# Designing a nanobody against a 2'-phosphotransferase

How can a few nanobody loops grip a site that mixes exposed strand backbone, aromatic rings and flexible, positively charged side chains? That is the problem posed by this 2'-phosphotransferase from Flustrina, shown here as what may be a single domain. Every structure and effect below comes from computer prediction rather than measurement.

Target: MASGSPLKPNKSGPTHNVKLSKLLSYILRHGAEKEGLHMLPSGYVKVEDLLKHPKFKGYNLDNIRLVVQNNSKQRFQLNEDGAEALIRANQGHSIDVPDLELTKLEPGEIEFAIHGTYEKCVSSIKEKGLSRMRRQHIHMVVDELQPGKVVSGARQSCDYVVRINVAKAQKDGLEFFKSKNNVILCPGDENGVILPKYFYSIHPRIF

Starting nanobody: QVQLVESGGGLVQPGRSLRLSCAASGYSLEWQAVAWYRQAPGKQRELVASIAGGGSTDYADSVKGRFTISRDNGKNTVYLQMNSLKPEDTAVYYCNVIIGYYWGQGTQVTVSS

Modelled complex:
Amino acid sequence: MASGSPLKPNKSGPTHNVKLSKLLSYILRHGAEKEGLHMLPSGYVKVEDLLKHPKFKGYNLDNIRLVVQNNSKQRFQLNEDGAEALIRANQGHSIDVPDLELTKLEPGEIEFAIHGTYEKCVSSIKEKGLSRMRRQHIHMVVDELQPGKVVSGARQSCDYVVRINVAKAQKDGLEFFKSKNNVILCPGDENGVILPKYFYSIHPRIF
Amino acid sequence: QVQLVESGGGLVQPGRSLRLSCAASGYSLEWQAVAWYRQAPGKQRELVASIAGGGSTDYADSVKGRFTISRDNGKNTVYLQMNSLKPEDTAVYYCNVIIGYYWGQGTQVTVSS
């Protein structure tokens, strides 16, 4: 009986798609400069440069295409129109991306947005508000307030929801933006915060 | 069981005041959006006033300056202070927790000479 070679992981399976997605999120939102990867002012990085990086060993362009195509939250944009493939995160950056494609929301365009959170964070949010922390924006989704319904599919992992009165925050000078994948983004006030006076409600996600 | 109980309605003369109360049991009103609606005979239910979890208030144009919504978290109760009442304020007034669609049974307000 001949001994077999060591088995190598399958880099194209569903588990590897999740691992690749998390790695892309880290690099494109937070870690590009630290990892020695050149990022354009638009947030794009060359896919070739990513695939040469040691953390991407065993991945290829088809793996990246699949992650981008199958990402239900549309976190990434892949541009293959030019000579080189480029990829970026659509939002969630802690690094400065001066040419990031965002559409500013006009007053009255939406009334409410929701932010999913966890029970352990609720006390701090009630006291201090929603902070963007190290990111450029606080992340939300559109909520069209409907009697008797909670927007169900937006935050499966979260156990609390904060509803923000966007219209009232805009009257006080806060700005809101929409990303290409329909995430609602707010830099917060001068301290990077949406203060509790702009909260419409705080409640468990399921009730 | 969540219950909202409205009280404080009655028959009053024009120009007088009433204060409505909405007391909740089985559900905390703190950090919840709560509204008062009213429905006059033959008319659709209309929003009168609301108070957001963060304390911001909104009023229908027909009641601005006359009505004030407020909250007492210690009593788990929301109030509607109604001043300078007019005959057109005659309606059944309902308390509503906007998220979750909890409604009270209503309290009658009648403004008549």

Numbering is sequential along each chain, not by antibody convention. All substitutions are in the binder, and each variant is built from and compared with the running best.

## Variant 1

Q: Binder I98, in CDR3, rests against target Y200. What does I98P do?

A: It is predicted to be beneficial and is carried forward. Proline only grazes Y200, so the gain may come from stiffening the loop.

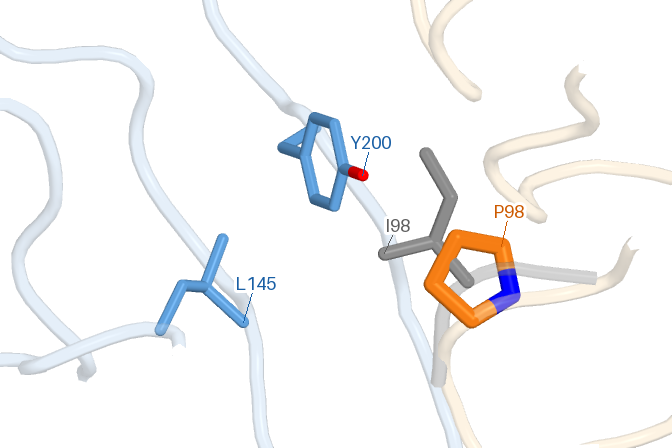
I98P near target L145 and Y200, with the old side chain gray, the new one orange and target residues blue. Throughout, dashed lines are the polar contacts of just the one model drawn; the description keeps to bonds found in a majority of the models.

## Variant 2

Q: A33 in CDR1 touches target Y200. In CDR3, I99 meets target R163 and H203, while G100 has no steady partner. How does A33D + I99D + G100F fare?

A: Predicted affinity falls sharply, and no reliable pose emerges. Burying carboxylates where nonpolar side chains sat may be costly, but no substitution is isolated.

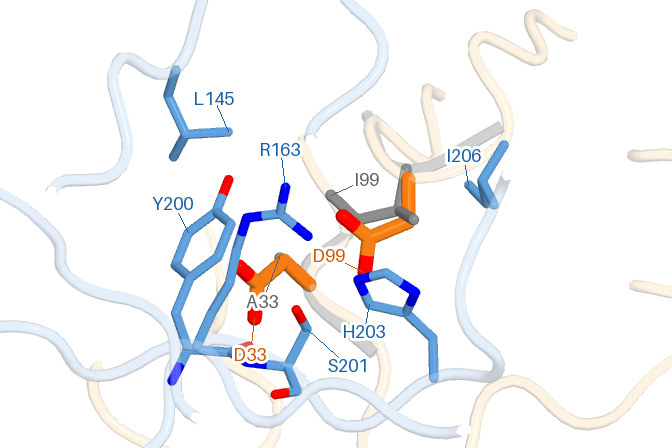
I99D and A33D overlaid on the earlier pose, near target R163, Y200 and H203.

## Variant 3

Q: Neither G100 nor Y101 in CDR3 holds a steady target contact in the running best. What follows from G100A + Y101G?

A: The pair is computed to be favorable and is kept. Neither new residue engages the target steadily, so contacts do not explain the gain.

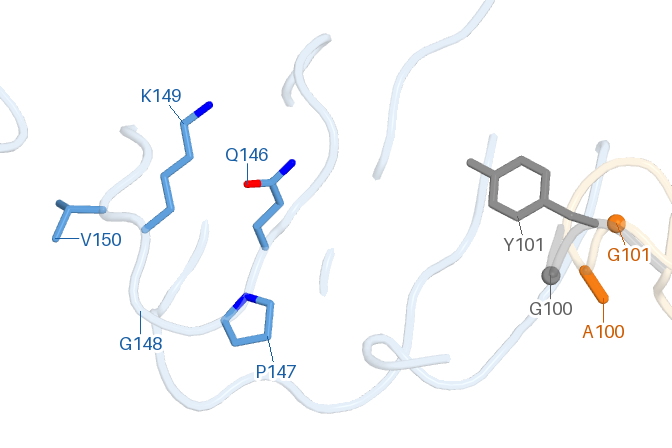
Y101G and G100A beside target Q146, P147 and G148.

## Variant 4

Q: D58 in CDR2 forms a salt bridge with target K168. What is the effect of D58Y?

A: This variant is expected to be a weaker binder and is dropped. Tyrosine finds no lasting partner, so the likely cost is a charge pair lost with nothing in return.

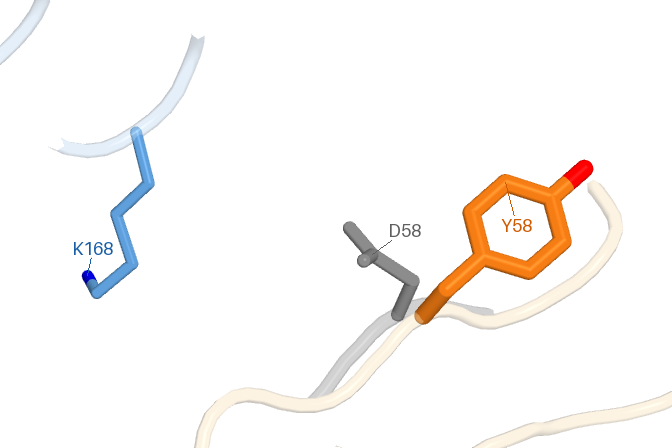
D58Y near target K168.

## Variant 5

Q: S56, also in CDR2, lies against target K168, the partner of D58. What about S56D + D58W?

A: The combination is predicted to be deleterious. D56 keeps the contact and forms its own salt bridge with K168, while W58 makes no steady contact. Relocating the charge apparently does not compensate here.

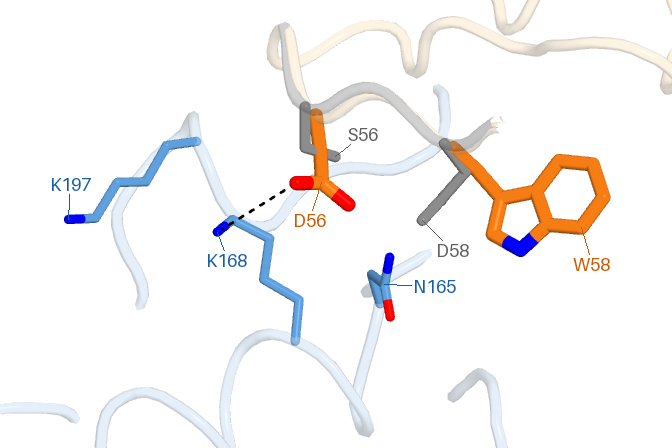
S56D and D58W with target N165, K168 and K197.

## Variant 6

Q: Q32 in CDR1 hydrogen-bonds to the backbone of target I202, and S56 and D58 engage target K168. How does Q32R + S56N + D58G compare?

A: It is computed to be strongly unfavorable, with no dependable placement. Adding a positive charge and removing a negative one may suit this lysine-bearing surface poorly.

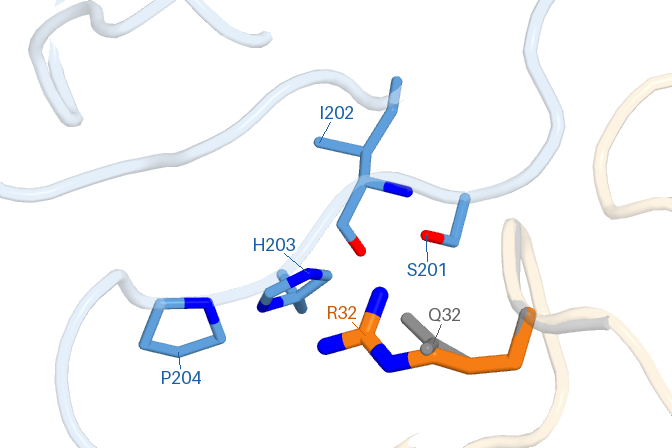
Q32R overlaid on the earlier pose, beside target S201, I202 and H203.

## Variant 7

Q: W31 in CDR1 nestles among target K126, P196, F199 and I202 and shares a backbone hydrogen bond with I202. A33 touches target Y200, and G53 in CDR2 bonds to its backbone. What does W31F + A33L + G53A do?

A: Predicted affinity falls steeply. F31 retains K126 and I202 but loses P196 and F199. L33 and A53 bond to the Y200 backbone, and A53 touches F199. The pose shifts, separating binder S56 and D58 from K168 and binder I99 from R163. A smaller ring and bulkier neighbors may together unseat the loops.

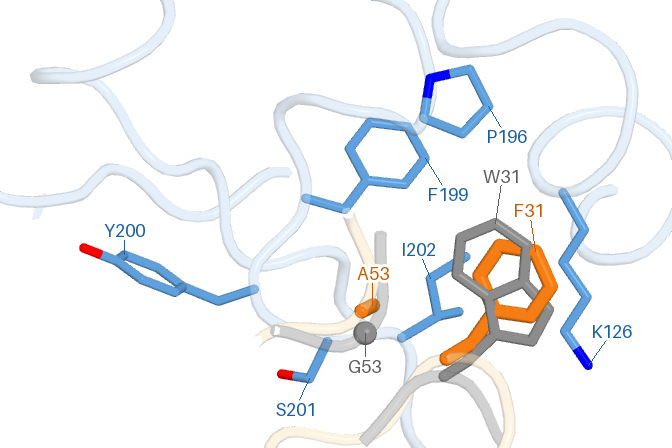
W31F and G53A among target K126, P196, F199, Y200 and I202.

## Variant 8

Q: A33 and G53 sit against target Y200, and D58 pairs with target K168. What comes of A33V + G53E + D58E?

A: A much weaker binder is expected, and its position is unresolved. All the side chains grow, so crowding near Y200 is plausible but unproven.

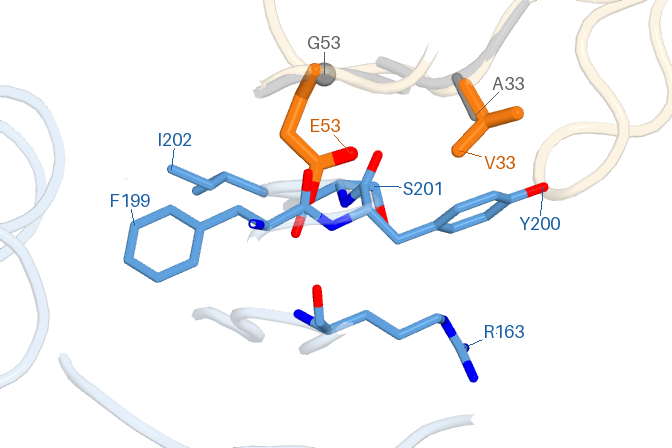
A33V and G53E overlaid on the earlier pose, near target F199 and Y200.

## Variant 9

Q: G53 bonds to the backbone of target Y200, while S56 and D58 contact target K168. How does G53A + S56D + D58V fare?

A: It is predicted to be neutral, and the running best stands. A53 preserves the backbone bond, D56 touches K168 and hydrogen-bonds to target N165, and V58 has no steady partner. The salt bridge appears dispensable in this combination, perhaps offset by the new bond.

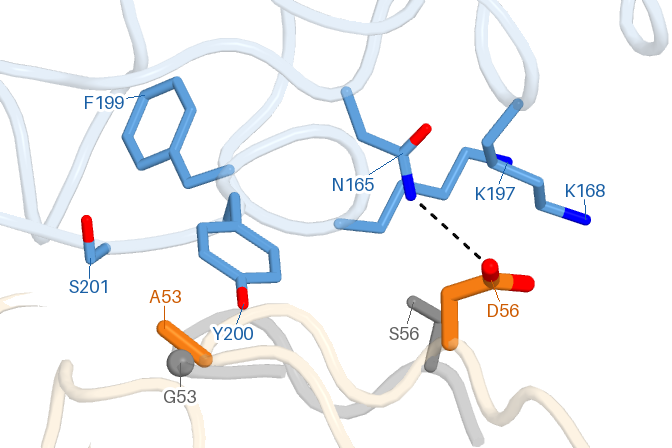
G53A and S56D with target N165, K168 and Y200.

## Variant 10

Q: G54 in CDR2 shares a backbone hydrogen bond with target F199, and D58 pairs with target K168. What follows from G54S + D58K?

A: Predicted affinity falls. S54 keeps that bond, touches target K197 and adds hydrogen bonds to the K197 and F199 backbones. K58 pairs with target E111 instead. These contacts may not repay reversing the charge near K168 or giving up glycine's flexibility.

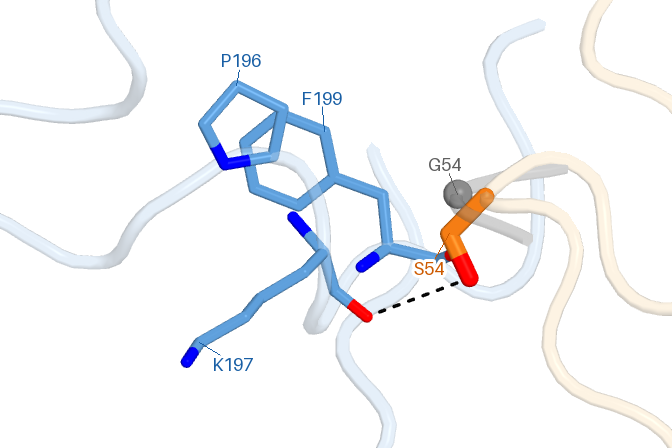
G54S beside target P196, K197 and F199.

## Variant 11

Q: W31 occupies the patch formed by target K126, P196, F199 and I202, and A33 touches target Y200. What about W31S + A33I?

A: The pair is computed to be highly unfavorable and yields no trustworthy pose. Serine cannot cover the surface that tryptophan does, and isoleucine may crowd Y200.

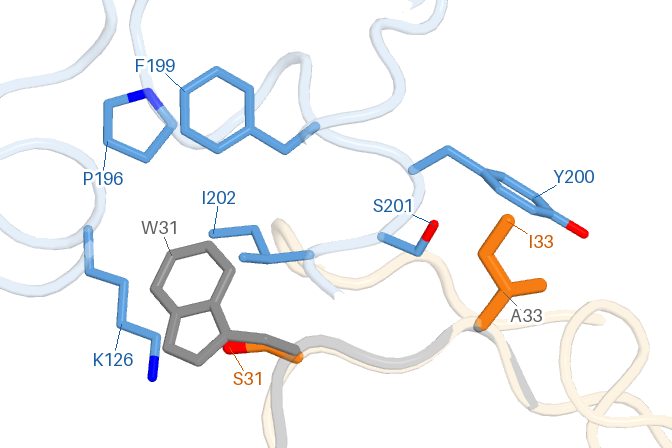
W31S and A33I overlaid on the earlier pose, near target P196, F199 and Y200.

## Variant 12

Q: Q32 bonds to the backbone of target I202, S56 touches target K168, and I99 meets target R163, Y200 and H203. What does Q32E + S56T + I99V do?

A: Predicted affinity rises, making this the running best. E32 only brushes target Y200 through H203. T56 retains K168 and bonds to the backbone of target K197. V99 keeps isoleucine's partners, reaches target L145 and F207, and forms a backbone hydrogen bond with target G148. The shorter side chain may let CDR3 settle closer, though the credit cannot be divided.

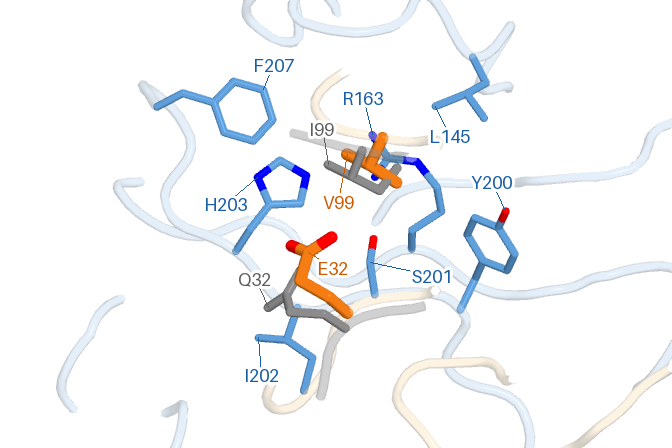
I99V and Q32E with target L145, R163, Y200, H203 and F207.

## Variant 13

Q: A52 in CDR2 touches target Y200, and V99 holds the contacts just described. How does A52F + V99S compare?

A: It is expected to be a far weaker binder. F52 still meets Y200, but S99 merely skims target R163 and H203. Binder E32 gains contact with H203, while the D58 salt bridge disappears. Lost nonpolar contact at 99 is a likely contributor.

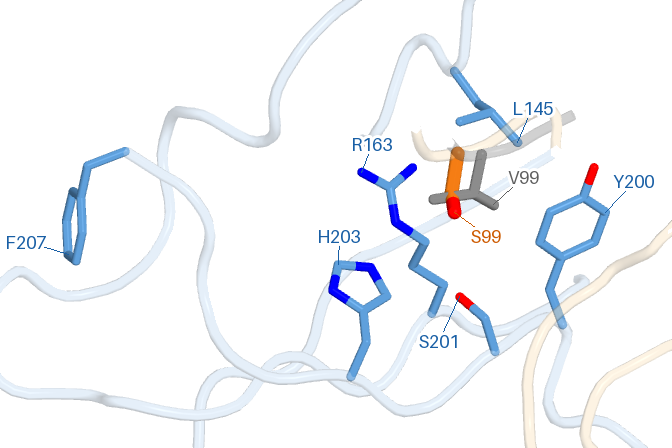
V99S among target L145, R163, H203 and F207.

## Variant 14

Q: G53 bonds to the backbone of target Y200, T57 in CDR2 grazes target K168, and P98 brushes target L145, P147 and Y200. What comes of G53P + T57G + P98N?

A: The set is predicted to be severely deleterious, with no credible pose. Proline lacks an amide hydrogen and restricts the backbone, which could disrupt pairing at 53. The other substitutions may also loosen their loops.

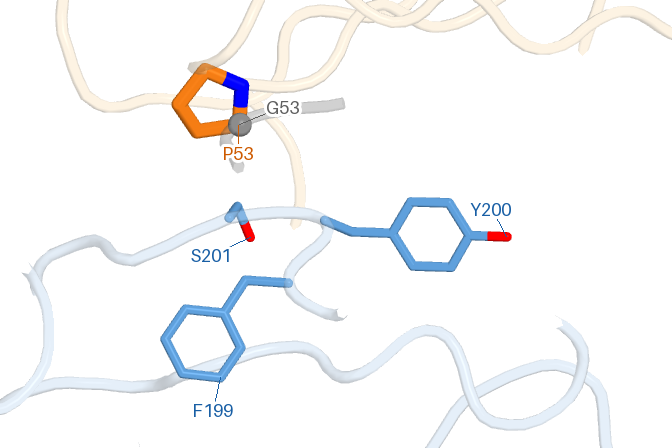
G53P near target F199, Y200 and S201.

## Variant 15

Q: Y27 in CDR1 lightly touches target F207, and A33 now makes both backbone and packing contacts with target Y200. What about Y27H + A33E?

A: Predicted affinity falls a long way. H27 has no steady partner. E33 retains the Y200 contacts, but binder D58 loses K168 and binder V99 loses L145 and G148. A long, charged side chain at 33 may displace the other loops.

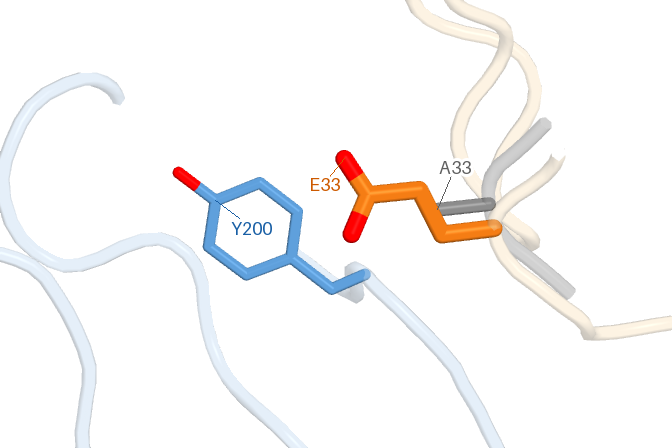
A33E beside target Y200.

## Variant 16

Q: P98 makes only glancing contact with target L145, P147 and Y200. What is the effect of P98D?

A: It is computed to be strongly unfavorable. D98 touches and hydrogen-bonds to Y200, and binder Y27 gains contact with target F207. However, the D58 salt bridge and the backbone bonds from A33 to Y200 and V99 to G148 vanish. Proline probably matters through loop shape.

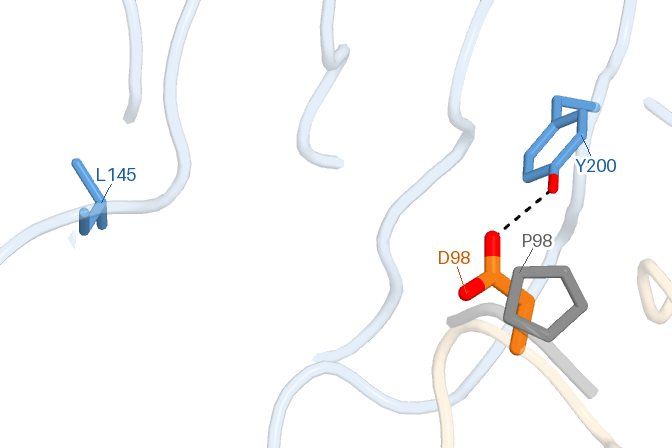
P98D near target L145 and Y200.

## Variant 17

Q: V99 contacts target L145, R163, Y200, H203 and F207, and A100 now touches F207. Both bond to the backbone of target G148. How does V99A + A100S fare?

A: A much weaker binder is expected. A99 retains only H203, S100 just brushes target I206, and the D58 salt bridge is lost. Alanine is probably too small to fill valine's place.

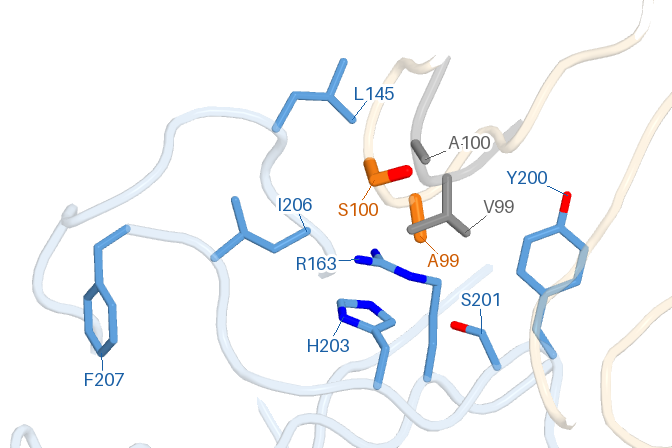
V99A and A100S with target L145, H203, I206 and F207.

## What this target wants

The best design is variant 12, which carries Q32E + S56T + I98P + I99V + G100A + Y101G. Its interface is modelled with confidence, and its predicted affinity is far above that of the start.

Final nanobody: QVQLVESGGGLVQPGRSLRLSCAASGYSLEWEAVAWYRQAPGKQRELVASIAGGGTTDYADSVKGRFTISRDNGKNTVYLQMNSLKPEDTAVYYCNVPVAGYWGQGTQVTVSS

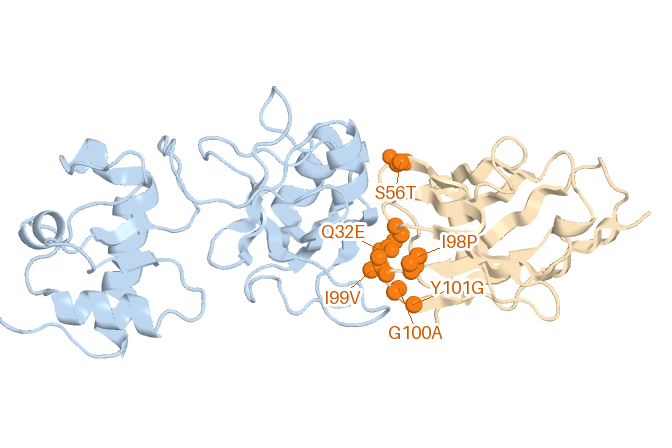
The final complex, with the target pale blue, the binder pale orange and side chains that differ from the start as orange spheres.

The predictions favor a large aromatic at binder position 31, with tryptophan covering target P196, F199 and I202. They favor small residues at 33, 52, 53 and 54, where the binder hugs target F199 and Y200, largely through backbone hydrogen bonds. In CDR3 they favor proline at 98, a branched nonpolar residue such as valine at 99, and alanine at 100 beside target G148 and F207. Near target K168, they favor threonine at 56 and aspartate at 58, although one combination tolerates losing that salt bridge.

The predictions argue against bulk or charge at 33, aspartate at 98, and shrinking 31 or trimming 99 below valine. Most of this evidence comes from combined substitutions, so only the preferences at 58 and 98 are tested in isolation.